Client: The target is an mRNA interferase: MKRGDVYMVDLEPTHGREQRGHRPVVIVSPDAFNQATQLPVVAPITNGGDFARRIGFAVPLEGTSTSGVIRCDQPRVLDLKARNGRRIETLPPEIMDEVLARLATLFE

The starting nanobody is: QVQLQESGGGLVQAGGSLRLSCAASGRISDFSAVGWYRQAPGKERELVATIGRSGLPVYADSVRGRFTIARDNAKNTVYLQMNSLNPEDTAVYYCNAERDDLRTFETTYYWGQGTQVTVSS

The two are predicted to dock like this:
């Protein structure tokens, strides 16, 4: 599990409908933290989030297999093993630099 | 499911004011953003104003300083106060809501039916 890796993960079913969701997330925590804890911090990748984009907390994906926007306003810890996480790609450094810059502002 | 109902549109002379209301059937506090788009004949639908959960507003450049958006969570209503109207503001105004589902990472959009605003010179 390395910073910049995109994983497809299983999500809990929504209430009233028994649907399995598979959603991409990108690992944003450092490699050493991921190795030590096995609980990386991730940002979801969605096709929505227009408000987040307008206020500068969603980074669009271009030139990647995964489409959508990286939600820098929704970081969270996920247990990727428990959610059947499967690595599908690693994002370019240029995208990750933007993502990390946006996330850093949350802690200022 | 969630329904959005606009009201307050109509005909007004240039320089005048109108206040649009958008009433939601669900709790507007559950939306990540609620706001207004408009579409004039022969043009693409464009953002007018939107307001986030915290009350942080975002305005289109063409309306900044003239329009004010506000939300009233207790009444499940979002308002657009439109001042100093000009004929270029003539359009159908649509209420729009954005909901994030933090469990599924999905974003859902809801739209009202629209209300006509006509500004005569």
């Amino acid at each position: 599990m390395k910073r910049g890796d995109v994983y497809m993960v299983d999500l809990e079913p929504t209430h009233g409908r028994e649907q399995r969701g598979h959603r991409p997330v990108v690992i944003v925590s450092p490699d050493a933290f991921n190795q030590a804890t096995q609980l990386p911090v991730v940002a979801p990748i969605t096709n929505g989030g227009d408000f987040a984009r307008r206020i500068g907390f969603a980074v669009p994906l271009e030139g990647t297999s995964t489409s959508g926007v990286i939600r820098c306003d929704q970081p969270r810890v996920l247990d990727l093993k428990a959610r059947n996480g499967r690595r599908i790609e690693t994002l370019p450094p240029e995208i990750m630099d933007e993502v990390l810059a946006r996330l850093a502002t949350l802690f200022e | 499911q969630v329904q959005l109902q606009e009201s307050g549109g109509g005909l007004v002379q240039a320089g005048g004011s109108l206040r649009l209301s958008c009433a939601a059937s669900g709790r507007i506090s559950d939306f990540s953003a609620v706001g207004w788009y408009r579409q004039a004949p022969g043009k693409e639908r464009e953002l007018v104003a939107t307001i986030g959960r915290s009350g942080l507003p975002v305005y289109a450049d063409s309306v900044r300083g003239r329009f004010t958006i506000a939300r009233d969570n207790a009444k499940n209503t979002v308002y657009l106060q439109m001042n100093s109207l000009n004929p270029e503001d003539t359009a159908v105004y649509y209420c729009n809501a954005e909901r994030d589902d933090l469990r599924t990472f999905e974003t859902t959009y809801y739209w009202g039916q629209g209300t006509q605003v006509t500004v005569s010179s």

Where do they meet?

Consultant: With each chain numbered sequentially, the nanobody's CDR1, CDR2 and framework cover a helical patch of the target around Phe51 and Arg54. CDR3 runs along the target's Gly48 to Asp50 segment, past Arg71, to a pocket lined by Leu11, Val25 and Pro44. All structures and outcomes here are computed predictions, untested by experiment.

Client: What happens with nanobody mutations glycine 52 to tyrosine, leucine 56 to lysine, aspartate 100 to serine and tyrosine 109 to phenylalanine?

Consultant: The variant ranks far lower, with no reliable pose. Serine cannot keep Asp100's salt bridge to target Arg71, and phenylalanine lacks Tyr109's hydroxyl, though neither can be blamed alone.

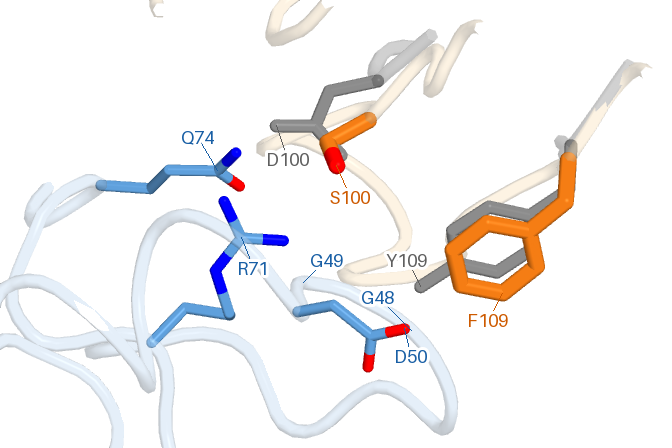
Tyrosine 109 to phenylalanine and aspartate 100 to serine, overlaid on the parent pose near target Asp50 and Arg71, with old side chains gray, new ones orange and target residues blue. These views use one predicted model apiece and draw its polar contacts as dashes; the discussion ignores those that don't recur across predictions.

Client: Leucine 56 to phenylalanine, phenylalanine 105 to tryptophan and tyrosine 109 to methionine?

Consultant: Predicted binding is weaker. Trp105 fills the pocket and reaches target Val9 and Leu78, while Phe56 still meets target Ile55. Met109, however, loses tyrosine's hydrogen bonds to target Gly49 and Asp50, a plausible cost.

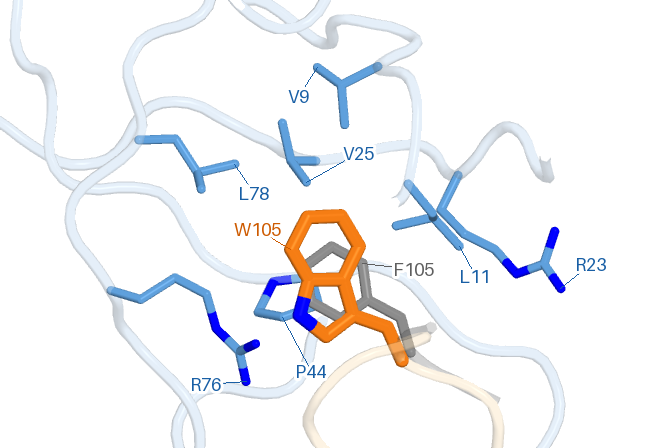
Phenylalanine 105 to tryptophan among target Val9, Leu11, Val25 and Leu78.

Client: Phenylalanine 105 to proline alone?

Consultant: It underperforms badly in silico and cannot be placed confidently. Phe105 lies against target Leu11, Arg23, Val25, Pro44 and Arg76; proline probably leaves that pocket unfilled and constrains the loop.

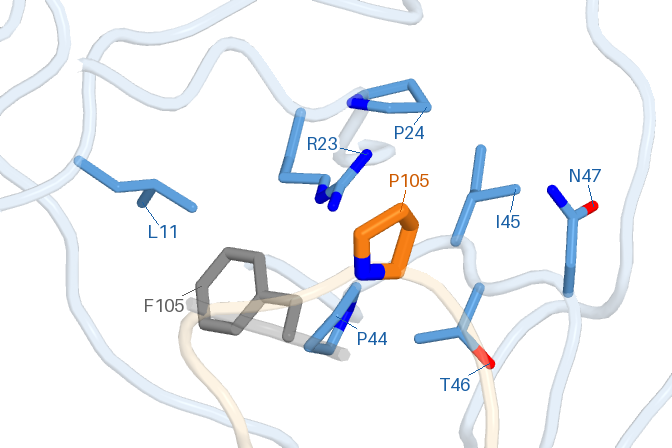
Phenylalanine 105 to proline, overlaid on the parent pose near target Leu11, Arg23 and Pro44.

Client: Tyrosine 109 to histidine?

Consultant: This ranks far lower, without a dependable pose. Tyr109 rests on target Gly48 and hydrogen-bonds to the Gly49 and Asp50 backbone and to Asp50's side chain. Histidine is presumably too short to do the same.

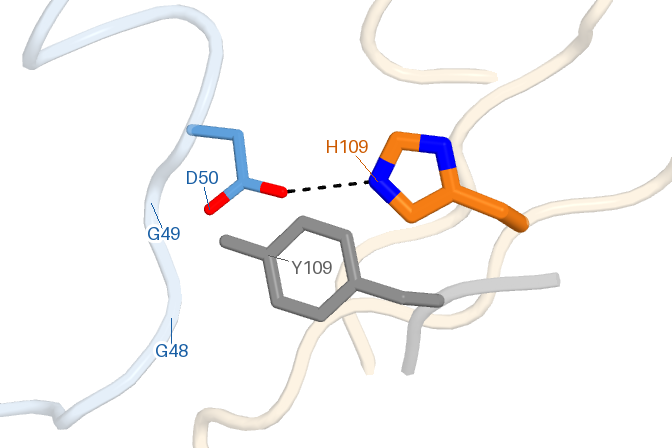
Tyrosine 109 to histidine beside target Gly48, Gly49 and Asp50.

Client: Aspartate 100 to glutamine?

Consultant: Predicted binding is much weaker, and the pose is uncertain. Asp100 pairs with target Arg71 and hydrogen-bonds to target Gln74. Despite the target's negative Asp73 nearby, a short, charged side chain seems to suit this spot.

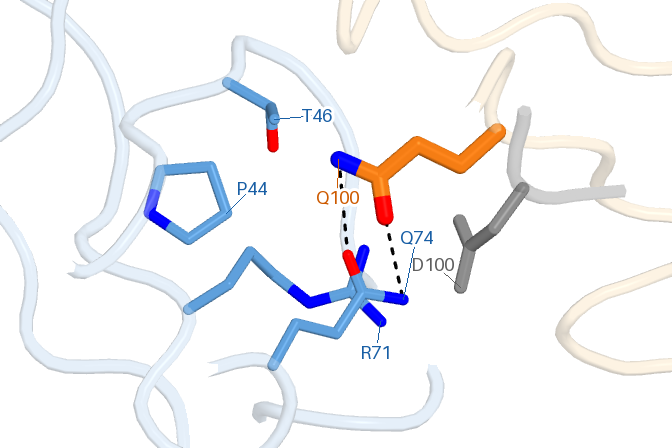
Aspartate 100 to glutamine near target Arg71 and Gln74.

Client: Isoleucine 51 to asparagine, glycine 52 to leucine, phenylalanine 105 to arginine and glutamate 106 to glutamine?

Consultant: The variant ranks far lower, and no convincing complex emerges. Arg105 would bring positive charge to a greasy pocket flanked by arginines, and Gln106 cannot keep the salt bridge to target Arg23. The CDR2 mutations may also contribute.

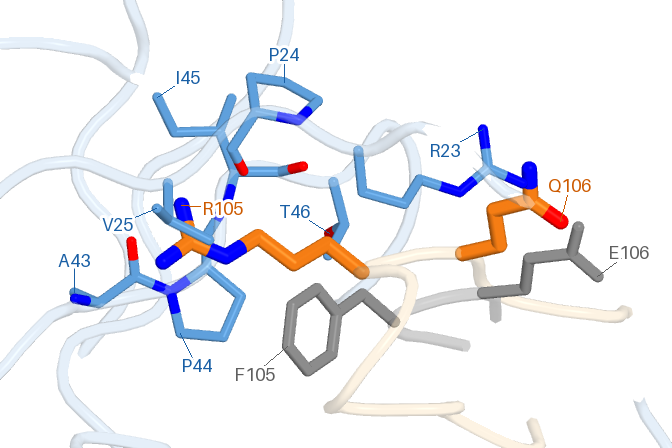
Phenylalanine 105 to arginine and glutamate 106 to glutamine, overlaid on the parent pose near target Arg23, Val25 and Pro44.

Client: Alanine 33 to valine, valine 58 to isoleucine, leucine 102 to phenylalanine and tyrosine 109 to leucine?

Consultant: In silico it underperforms severely, with no trustworthy pose. Leu109 cannot supply tyrosine's side-chain hydrogen bonds, and the other mutations add bulk against target Phe51, Arg54 and Gln74.

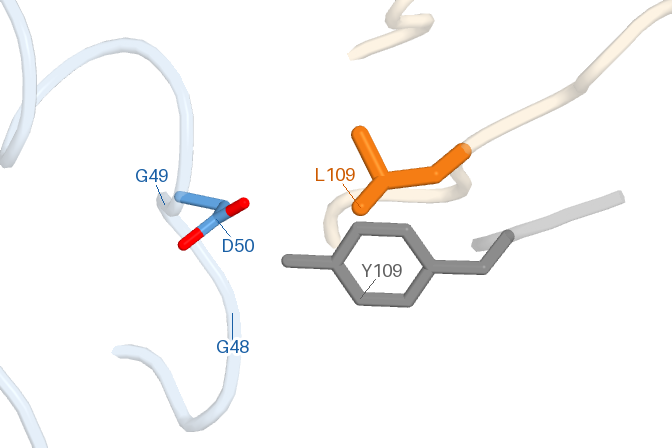
Tyrosine 109 to leucine beside target Gly48, Gly49 and Asp50.

Client: Threonine 107 to valine?

Consultant: It ranks higher and becomes the parent sequence. Swapping a hydroxyl for a methyl keeps the contact with target Gly48 and adds target Thr46. That nonpolar fit apparently outweighs the hydrogen bond and salt bridge that nanobody Thr104 and Glu106 lose with target Arg23.

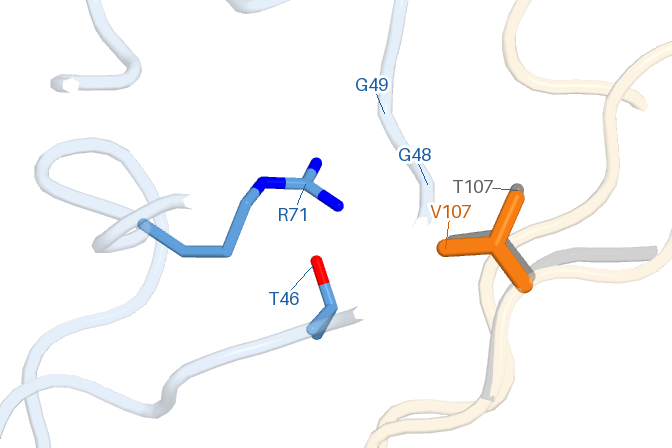
Threonine 107 to valine near target Thr46 and Gly48.

Client: And valine 107 to glutamate?

Consultant: Predicted binding is far weaker, although Glu107 gains a salt bridge to target Arg71 and hydrogen bonds to target Thr46 and Gly49. Those contacts don't explain the result; burying another charge near nanobody Glu98 and Asp100 may be costly.

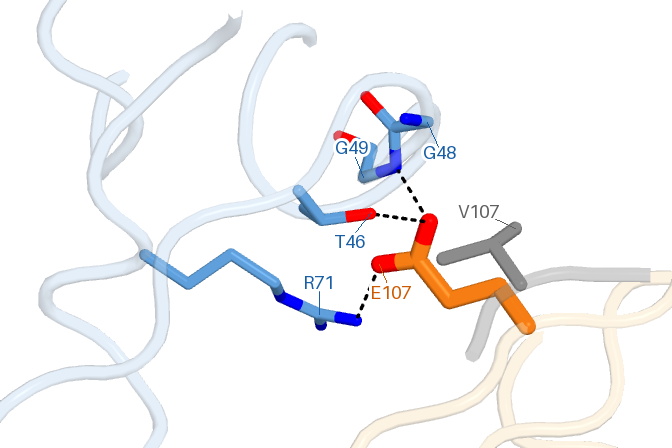
Valine 107 to glutamate near target Thr46, Gly49 and Arg71.

Client: Threonine 50 to valine, leucine 56 to isoleucine and threonine 104 to methionine?

Consultant: It ranks about level, so the parent sequence stays. Met104 adds target Leu11 to threonine's contact with target Glu12. Val50 still meets target Phe51, but Ile56 and Val58 slip away from that ring, perhaps cancelling any gain.

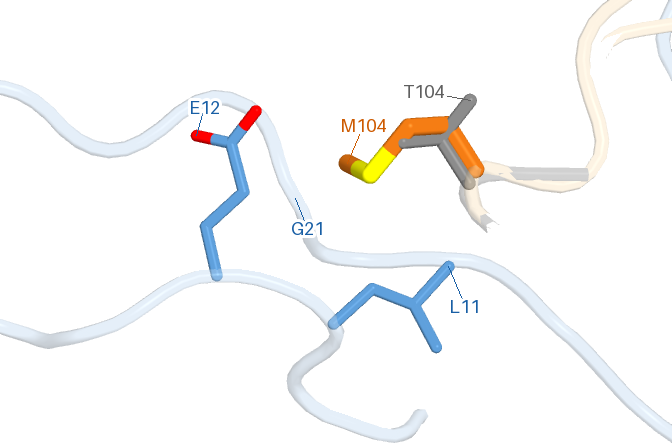
Threonine 104 to methionine near target Leu11 and Glu12.

Client: Threonine 50 to leucine, leucine 56 to alanine, valine 58 to tyrosine and aspartate 100 to glutamate?

Consultant: This variant underperforms in silico. Leu50 reaches target Asp50, but Ala56 and Tyr58 lose packing against target Phe51. Glu100 keeps the bridge to target Arg71 without the hydrogen bond to Gln74, and nanobody Leu102 lets go of target Gln74 and Arg76. Charge alone may not suffice at position 100.

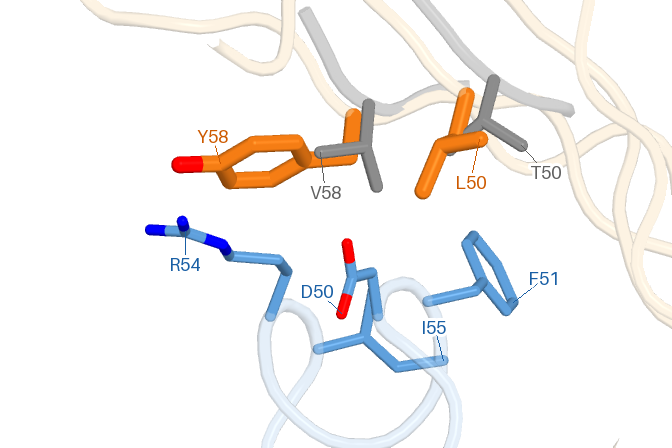
Valine 58 to tyrosine and threonine 50 to leucine near target Asp50, Phe51 and Arg54.

Client: Alanine 33 to tyrosine?

Consultant: It ranks far lower and yields no credible pose. Ala33 sits directly against target Phe51, probably leaving no room for another ring.

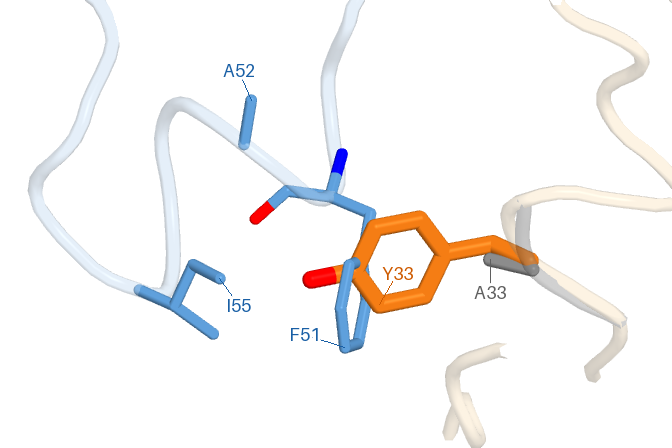
Alanine 33 to tyrosine, overlaid on the parent pose near target Phe51 and Ile55.

Client: Phenylalanine 31 to leucine, threonine 50 to valine and threonine 104 to methionine?

Consultant: Predicted binding is stronger, making this the parent sequence. Again Val50 meets target Phe51 and Met104 reaches target Leu11. Unlike the variant that ranks level, this one keeps Leu56 and carries Leu31. Contacts don't explain the difference: position 31 has no lasting target contact, and Leu56 also loosens from target Phe51.

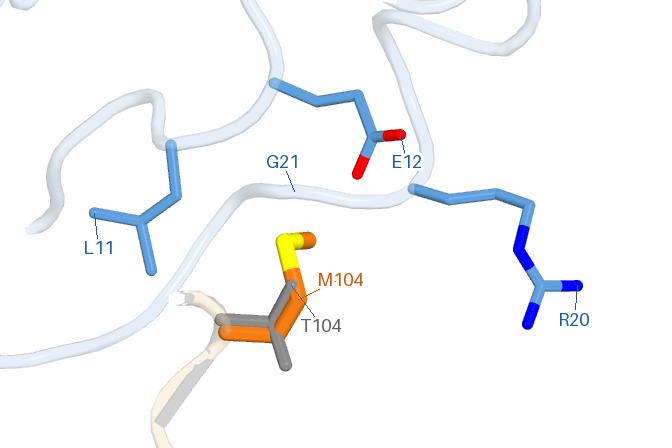
Threonine 104 to methionine near target Leu11, Glu12 and Arg20.

Client: Methionine 104 to serine, glutamate 106 to aspartate and valine 107 to threonine?

Consultant: The variant ranks lower. Ser104 trades packing on target Leu11 and Glu12 for contacts with target Thr14 and Arg23. Asp106 retains a salt bridge to Arg23, present again in the parent, but stops packing against it. Thr107 loses a backbone hydrogen bond to target Asn47. Reduced nonpolar contact is a likely cause.

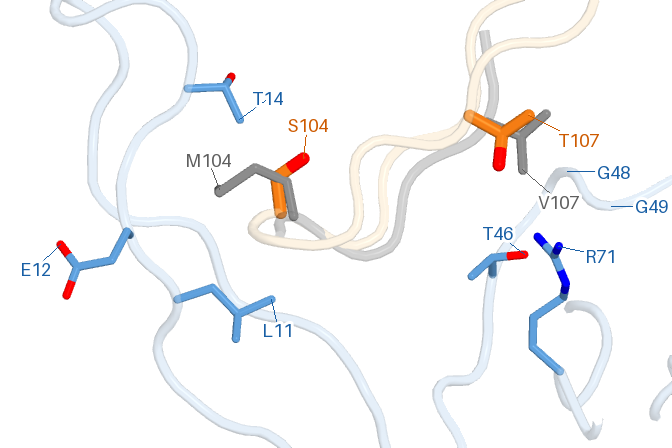
Valine 107 to threonine and methionine 104 to serine near target Leu11, Thr14 and Gly48.

Client: Serine 54 to glycine, leucine 56 to isoleucine, proline 57 to threonine and arginine 103 to glutamate?

Consultant: It outperforms the parent sequence in silico and replaces it. Arg103 only grazes target Leu11 and Glu12, whereas Glu103 hydrogen-bonds to target Thr14's backbone and side chain. Nanobody Met104 now reaches target Pro13, and Phe105 target Leu78. The CDR2 positions scarcely contact the target, so Glu103 is the likeliest contributor, though it isn't tested alone.

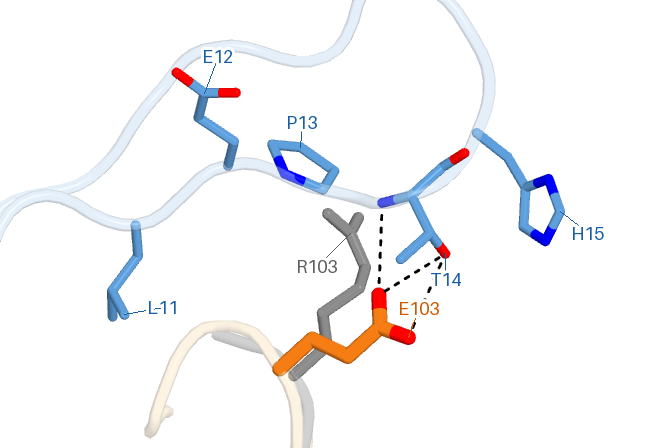
Arginine 103 to glutamate near target Glu12, Pro13 and Thr14.

Client: Alanine 33 to methionine, glycine 52 to leucine, methionine 104 to valine and valine 107 to leucine?

Consultant: Predicted binding is much weaker, with the pose unresolved. Met33 and Leu52 may crowd target Phe51, and Leu107 may crowd target Gly48. Val104 lacks methionine's reach across target Leu11, Glu12, Pro13 and Arg20.

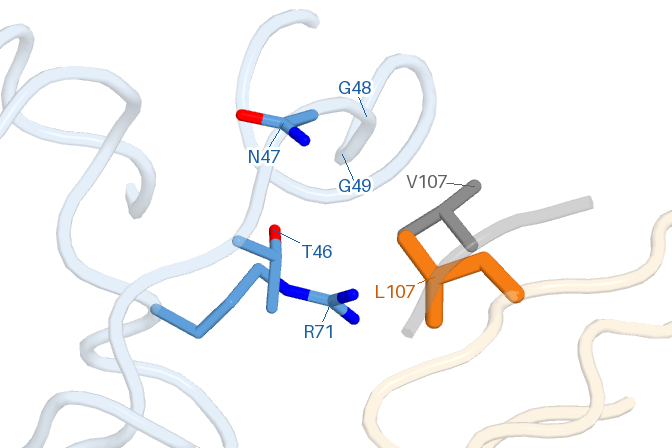
Valine 107 to leucine near target Thr46, Asn47 and Gly48.

Client: Glycine 52 to asparagine, aspartate 100 to asparagine and glutamate 103 to isoleucine?

Consultant: It ranks far lower. Asn52 gains contact with target Phe51, but Asn100 reduces the salt bridge with target Arg71 to a hydrogen bond and loses Gln74. Ile103 gives up the bonds to target Thr14. Those polar losses probably dominate.

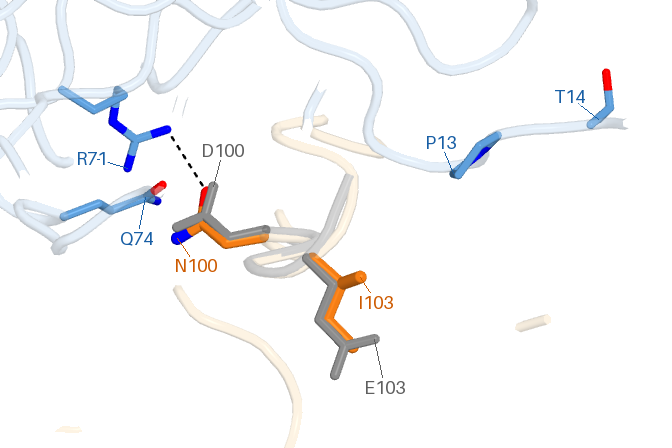
Aspartate 100 to asparagine and glutamate 103 to isoleucine near target Thr14, Arg71 and Gln74.

Client: Which design is best overall?

Consultant: The one carrying Leu31, Val50, Gly54, Ile56, Thr57, Glu103, Met104 and Val107. It ranks far higher than the start, with a confidently predicted interface: QVQLQESGGGLVQAGGSLRLSCAASGRISDLSAVGWYRQAPGKERELVAVIGRGGITVYADSVRGRFTIARDNAKNTVYLQMNSLNPEDTAVYYCNAERDDLEMFEVTYYWGQGTQVTVSS

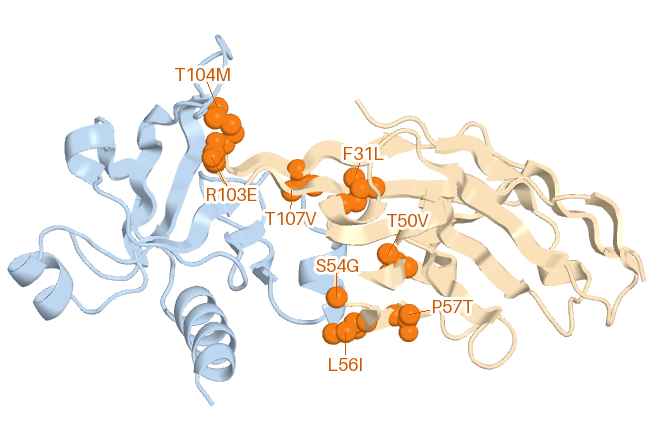
The final complex, with the target pale blue, the nanobody pale orange and side chains that differ from the start as orange spheres.

Client: So what does this target want from a binder?

Consultant: The predictions favor an aromatic ring at nanobody position 105 for the hydrophobic pocket, aspartate at 100 for target Arg71 and Gln74, and tyrosine at 109, alongside Glu98, to bond with the target backbone around Asp50. Position 107 prefers a compact, nonpolar valine. With less certainty, they favor a long hydrophobic side chain at 104 and glutamate at 103, facing the target's Leu11 to Thr14 stretch.

Around target Phe51 they favor small side chains, namely nanobody Ala33, Val50 and Gly52, while nanobody Tyr37, Leu47 and Val58 hold target Arg54. They argue against bulk at 33, a neutral residue at 100, proline at 105, glutamate at 107 and replacing Tyr109.